# Designing a nanobody against a PadR-domain protein

The target is the transcription regulator PadR N-terminal domain-containing protein from Nocardiaceae.

Target sequence: MGSLSGSAMLDCGLLLLLAERPDHGYSLRDRLEKFGLHIHDEPGVLYRRLHVLERRGLIEHCLHRSSRGPTRKVYSATAVGMAELDNQASSLRDTFGIIRQWLIAHSDLIADDVDR

Starting nanobody, numbered sequentially: EVQLLESGGGLVQAGDSLRLSCAASGRTFSVKVMGWFRQAPGKEREFVAAISWYRGSTYYADSVKGRFTISRDNAKNTVYLQMNSLKPEDTAIYYCAAGEGYSLALFARGEFEPYWGQGTQVTVSS

The two are predicted to dock like this:
């Protein structure tokens, strides 16, 4: 059965959000939290996952100069990243199917008088 | 930078068809979605249609569904808007826009379109 680890879920979330639009680290942290992927109390975890995704060629960055602040890395999904996103979506659909069947079986197990 | 060049606007009668074109040039590798917005006199600019480079997915405003079709030329960085069964309410300046993310929903909300054309006038007389 496909099980999602914390870092695997974080990586999937980051790739999806960056595919939706390019972004930088502070904004990504907020978007992940709103998506339900929490990265509390560990400074640098987000940037370590971004580094891993970039080393895998799934995302890339450019430097964005701001007239009012420091230069920031803006990340975006690559073509390879979009192909991986498709693979992730397929794998997640398979896992969801397994989870659904498990919940049905559990429901049947605890029901006193389930129809045949 | 990305430059957008619109063409195909004009004056037509209600019920007629018109085809708009938008060609992208410059650093076009960063363009992932292209589409159209329109602005009638005295009104807010509104989304019309968009197409994504991801799977060729399309998205339309409710007011144009079934009448307008957006398409892309695979060999060119050009999108087309085929406008059929035109109504006086379709009278507006039509703007081409391009985005660097793949999300059609975000594009339609206008949150991150860094590139805009100068617009082309479409006038539909009754």
């Amino acid at each position: 059965m496909g099980s999602l680890s914390g870092s695997a879920m974080l990586d999937c979330g980051l790739l999806l959000l960056l595919a939706e639009r390019p972004d930088h680290g502070y904004s990504l942290r907020d978007r992940l939290e709103k998506f339900g992927l929490h990265i509390h109390d560990e400074p640098g975890v987000l940037y370590r996952r971004l580094h891993v995704l970039e080393r895998r060629g799934l995302i890339e960055h450019c430097l964005h100069r701001s007239s009012r602040g420091p230069t920031r890395k803006v990340y975006s999904a690559t073509a390879v990243g979009m192909a991986e996103l498709d693979n992730q979506a397929s794998s997640l659909r398979d896992t969801f199917g397994i989870i659904r069947q498990w919940l049905i079986a559990h429901s049947d197990l605890i029901a006193d008088d389930v129809d045949r | 930078e990305v430059q957008l060049l619109e063409s195909g606007g004009g004056l037509v009668q209600a019920g007629d068809s018109l085809r708009l074109s938008c060609a992208a040039s410059g650093r076009t590798f960063s363009v992932k979605v292209m589409g159209w917005f329109r602005q009638a006199p005295g009104k807010e600019r509104e989304f019309v249609a968009a197409i994504s480079w991801y799977r060729g997915s399309t998205y339309y405003a409710d007011s144009v569904k079934g009448r307008f079709t957006i398409s892309r030329d695979n060999a060119k960085n050009t999108v087309y808007l085929q406008m059929n069964s035109l109504k006086p309410e379709d009278t507006a300046i039509y703007y081409c826009a391009a985005g660097e993310g793949y999300s059609l929903a975000l594009f339609a909300r206008g949150e991150f379109e860094p590139y805009w054309g100068q617009g082309t006038q479409v006038t539909v007389s009754s």

All structures and binding effects described here come from computation, and none was measured in the laboratory.

## CDR3 and the target's Ala19 and Glu20

The first trial is Y102D. In CDR3, the binder's Tyr102 rests against the target's Ala19 and Met82 and forms backbone-to-backbone hydrogen bonds with Ala19 and Glu20. The substitution is predicted to be severely damaging, and no reliable pose emerges. Aspartate probably fails because it replaces a broad ring with a short, charged group beside nonpolar side chains and the acidic Glu20.

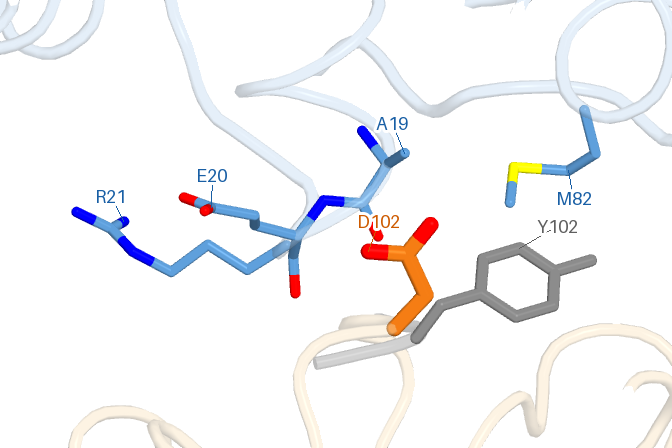
Y102D overlaid on the earlier pose, with the old side chain gray, the new one orange, and the target's Ala19, Glu20, Arg21 and Met82 blue. These views use one predicted model apiece and draw its polar contacts as dashes; the description keeps to bonds found in a majority of the models.

Next is S103T, at a binder serine that lies against the target's Glu20 and pairs backbones with it. Predicted affinity is far lower, and the complex cannot be modelled with confidence. Threonine keeps the hydroxyl, so its extra methyl may crowd the site or disturb the loop's backbone.

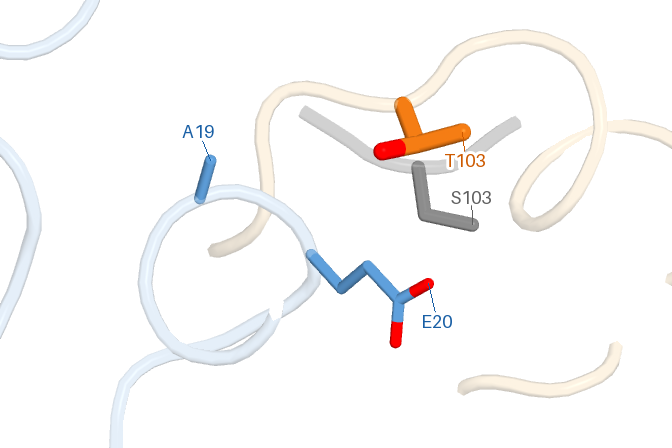
S103T beside the target's Ala19 and Glu20.

Y54S, E100D, S103T and F112W are tried together. The binder's Tyr54, in CDR2, touches the target's Met82 and Asp86 and hydrogen-bonds to the latter. In CDR3, Glu100 meets the target's Pro22, Ser103 its Glu20, and Phe112 its Arg21. The set is predicted to diminish binding greatly and yields no dependable pose. S103T is harmful enough alone to account for this, so the others cannot be judged.

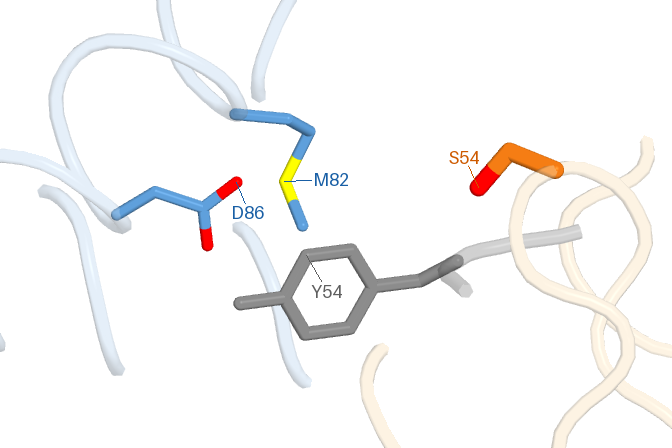
Y54S overlaid on the earlier pose, near the target's Met82 and Asp86.

S103Q returns to the serine paired with the target's Glu20. This too is predicted to be highly damaging, leaving the binder's placement uncertain. Both a branched and a longer polar side chain fare badly, suggesting that the starting pose has little room here. The starting design remains the current lead.

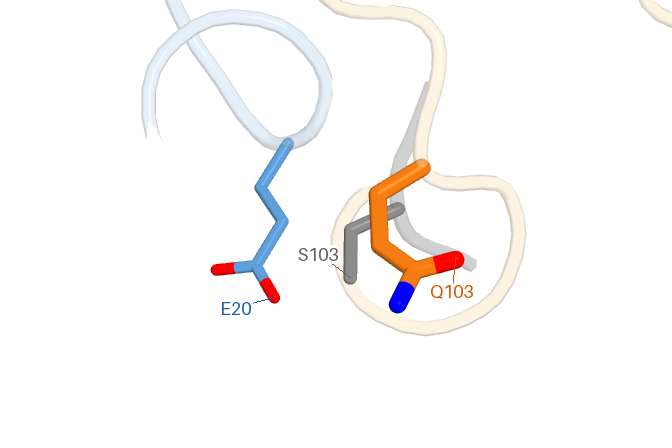
S103Q next to the target's Glu20.

## CDR1, CDR3 and the surface from Glu20 to the strands

S30G removes the side chain of a CDR1 serine that has no consistent contact with the target. Predicted affinity is higher, and the variant becomes the current lead. Gly30 only grazes the target's Pro22 and Ser76, but the pose shifts and the binder's Phe29 settles onto the strand residues Glu60, His61 and Cys62. The binder's Tyr102 and Ser103 give up their backbone bonds to Glu20, and Ser103 no longer leans on it. Glycine's small size or flexibility probably lets the neighboring ring reach the strand.

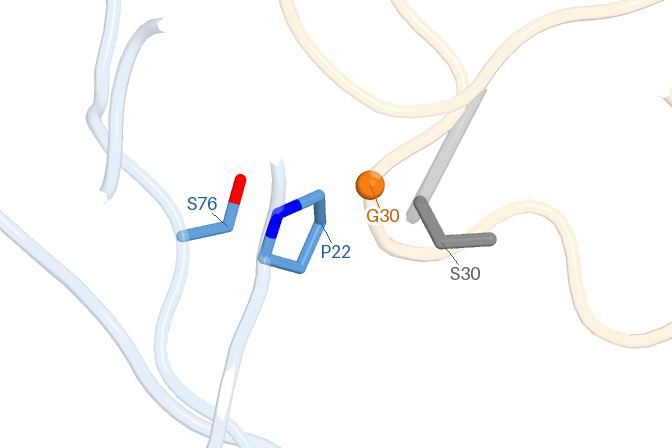
S30G near the target's Pro22 and Ser76, with the old binder overlaid on the new pose.

G30N puts a side chain back where the binder's glycine brushes the target's Pro22 and Ser76. The substitution is predicted to diminish binding, and no trustworthy pose is found. Glycine outperforms both serine and asparagine, consistent with a close approach that leaves little space.

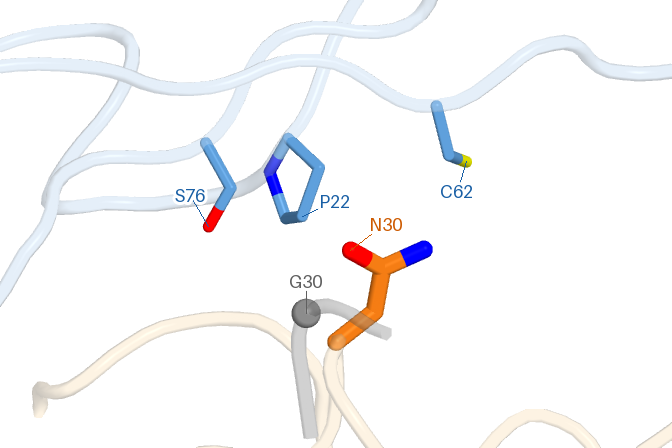
G30N overlaid on the earlier pose, among the target's Pro22, Cys62 and Ser76.

F112Y adds a hydroxyl to the CDR3 ring that now lies against the target's Glu20 and Arg21. It is predicted to be advantageous and joins the current lead. Tyr112 still rests on Glu20 and also hydrogen-bonds to its backbone. A polar group within reach of that backbone may explain the gain.

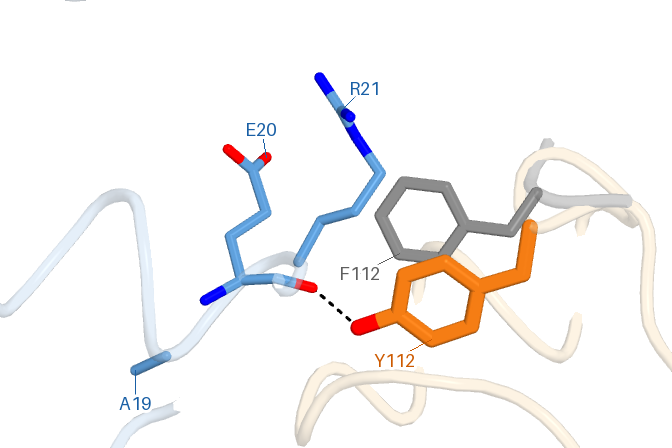
F112Y with the target's Ala19, Glu20 and Arg21.

V33T alters a CDR1 valine that makes no lasting target contact. Predicted affinity is lower. Thr33 also stays clear of the target, while the binder's Tyr112 picks up contact with the target's Arg21. These contacts do not explain the loss.

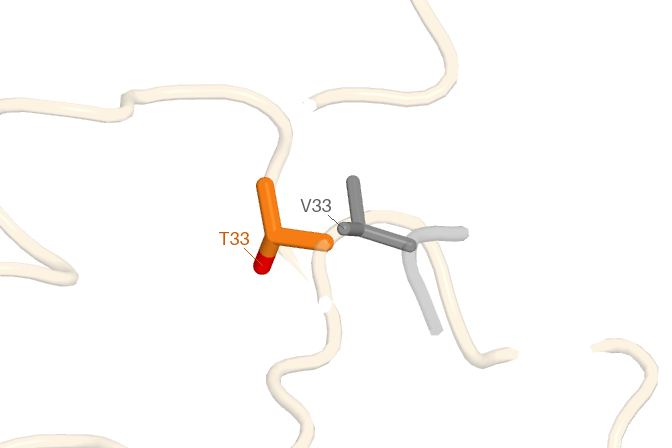
V33T, with no target residue near enough to be drawn.

The next trial combines F29S, E100S, G110A and P114K. The binder's Phe29 covers the target's Glu60, His61, Cys62 and Ser76, and Glu100 touches Pro22, while Gly110 and Pro114 in CDR3 have no regular target contact. Together they are predicted to be very damaging. Ser100 still meets Pro22, but Ser29 loses hold of the strands, and Ala110 and Lys114 add no contact. The binder's Tyr102 also loses its packing on the target's Ala19 and Ala77 and its hydrogen bond to the Ala77 backbone. Removing the Phe29 ring is a plausible cause, though this trial does not isolate it.

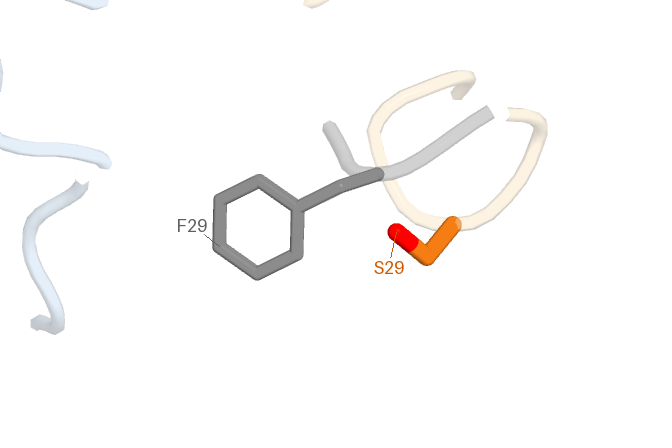
F29S, with the old binder overlaid on the new pose and no target residue close enough to show.

K32H, E100Q and F107L follow. The binder's Lys32, in CDR1, lightly touches the target's Glu60, Ser76 and Ala77; Glu100 sits on Pro22; and Phe107, in CDR3, has no stable target contact. The combination is predicted to boost binding, and all three enter the current lead. His32 skims Ser76 and Ala77, Gln100 stays on Pro22, and Leu107 remains off the interface. The binder's Phe29 extends onto the target's Val74 and Tyr75, and Tyr112 gains contact with Arg21. Better seating of these rings may help, but no single substitution can be credited.

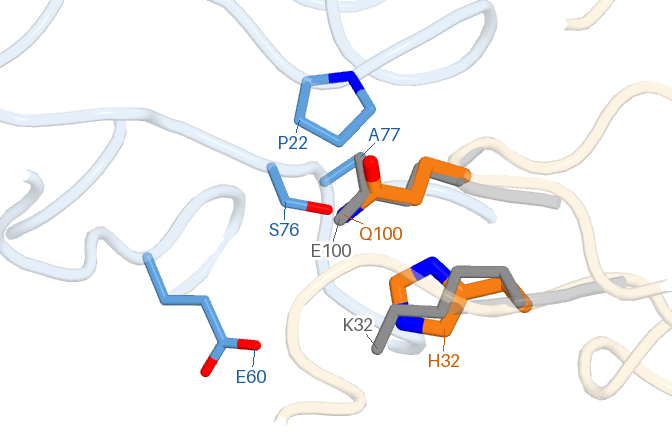
E100Q and K32H with the target's Pro22, Glu60, Ser76 and Ala77.

Y112T replaces the binder tyrosine that bonds to the target's Glu20 backbone and rests on Arg21. It is predicted to be tolerated, with essentially no change, and the current lead keeps tyrosine. Thr112 retains the Arg21 contact without the hydrogen bond, and the binder's Tyr54 loses packing on the target's Ala83 and Asp86. Neither the ring nor the bond seems essential at this stage, which tempers the explanation for F112Y.

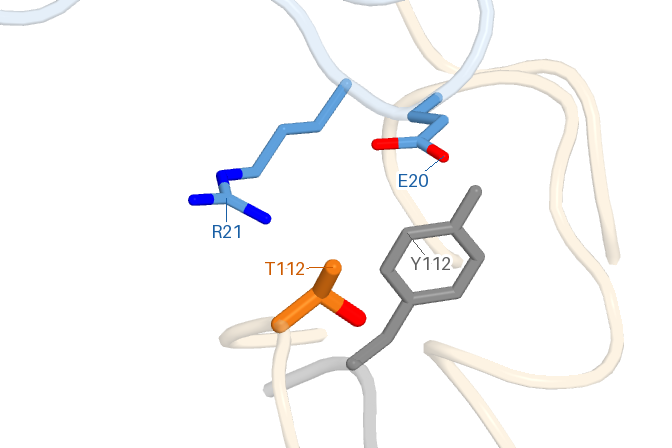
Y112T beside the target's Glu20 and Arg21.

## CDR2, the loops around it and their target contacts

S52T enlarges a CDR2 serine that does not steadily touch the target. Predicted affinity is about the same, and the substitution is not carried forward. Thr52 is equally uninvolved, so the added methyl probably matters little.

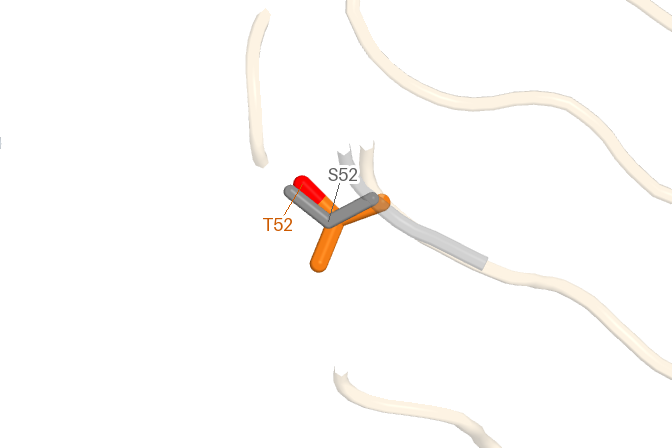
S52T, with no target residue within drawing range.

F29K changes the CDR1 ring spread across the target's Glu60, His61, Cys62, Val74, Tyr75 and Ser76. This is predicted to diminish binding sharply. Lys29 forms a salt bridge with Glu60 but gives up the broad packing. The binder's Ser103 and Leu106 gain contact with the target's Glu20 and Arg21, respectively, while Tyr54 leaves Ala83 and Tyr102 loses its bond to the Ala77 backbone. An exposed charge pair is probably a poor exchange for a flat ring covering the strands.

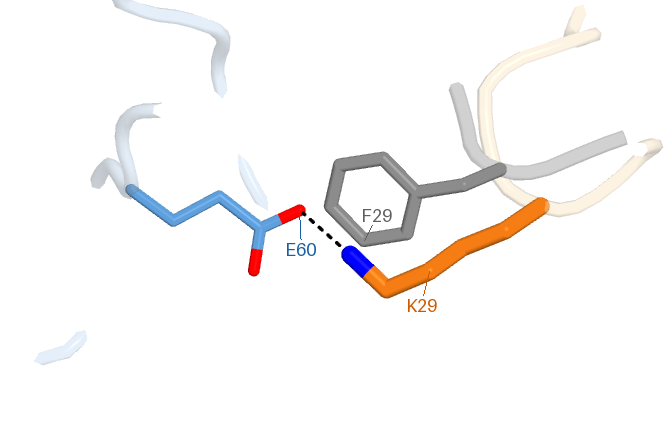
F29K at the target's Glu60, with the old binder overlaid on the new pose.

G56D in CDR2 comes with G99A, L104I and A105I in CDR3, all at positions without persistent target contact. Predicted affinity is higher, and the variant takes over as the current lead. None of the new residues engages the target either, and the binder's Tyr54 loses its packing and hydrogen bond to the backbone of the target's Ala83. The contacts offer no explanation. Replacing glycines and adding branched side chains might stiffen the loops, but the individual effects are unknown.

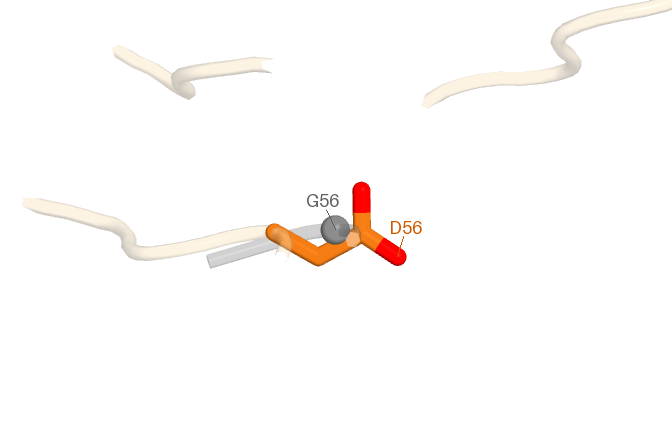
G56D, with no target residue close enough to appear.

Y54M exchanges the binder tyrosine that lies on the target's helical Met82 and Asp86 and hydrogen-bonds to Asp86. It is predicted to be strongly damaging, and no credible pose results. Methionine is nonpolar but has neither a rigid ring nor a hydroxyl, and this site likely needs one or both.

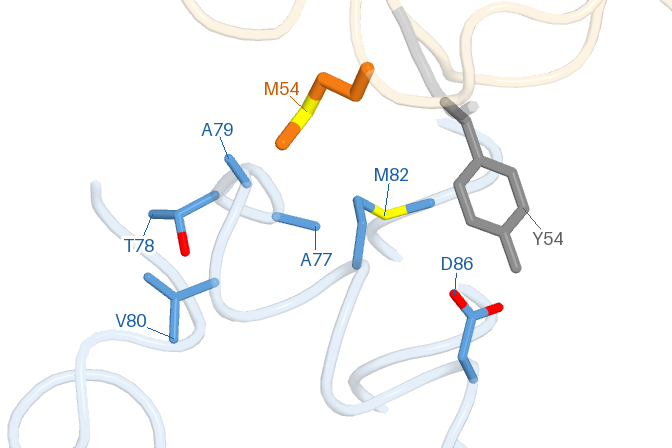
Y54M overlaid on the earlier pose, near the target's Ala77, Thr78, Ala79, Val80, Met82 and Asp86.

## The whole interface

The best design overall carries S30G, K32H, G56D, G99A, E100Q, L104I, A105I, F107L and F112Y. It is predicted to bind far better than the starting nanobody, and its interface is modelled with confidence.

Final sequence: EVQLLESGGGLVQAGDSLRLSCAASGRTFGVHVMGWFRQAPGKEREFVAAISWYRDSTYYADSVKGRFTISRDNAKNTVYLQMNSLKPEDTAIYYCAAAQGYSIILLARGEYEPYWGQGTQVTVSS

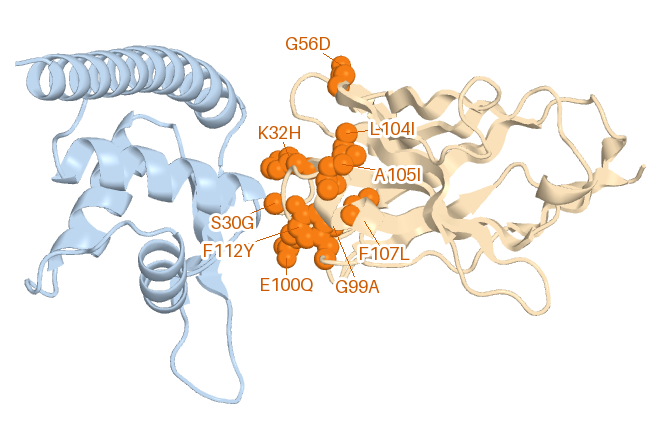
The final complex, with the target pale blue, the binder pale orange and side chains that differ from the start as orange spheres.

Against this target, the predictions favor aromatic side chains at binder positions 29, 54 and 102. Phe29 covers the target's strands at Glu60, His61, Cys62, Val74 and Ser76, apparently helped by glycine at position 30. Tyr54 packs on the target's Met82 and Asp86 and hydrogen-bonds to Asp86, which also forms a salt bridge with the binder's Arg55, a position never varied. Tyr102 lies on the target's Ala19, Ala77 and Met82 and bonds to the backbones of both alanines.

Around the target's Glu20 to Pro22, the binder's Leu106 meets Glu20 and Gln100 meets Pro22. Position 112, against Arg21, accepts tyrosine or threonine.

The predictions argue against trading the rings at 29 and 102 for charged residues, even when a salt bridge is gained. They also disfavor methionine at 54, a side chain at 30, threonine at 33 and, at least in the starting pose, enlarging Ser103.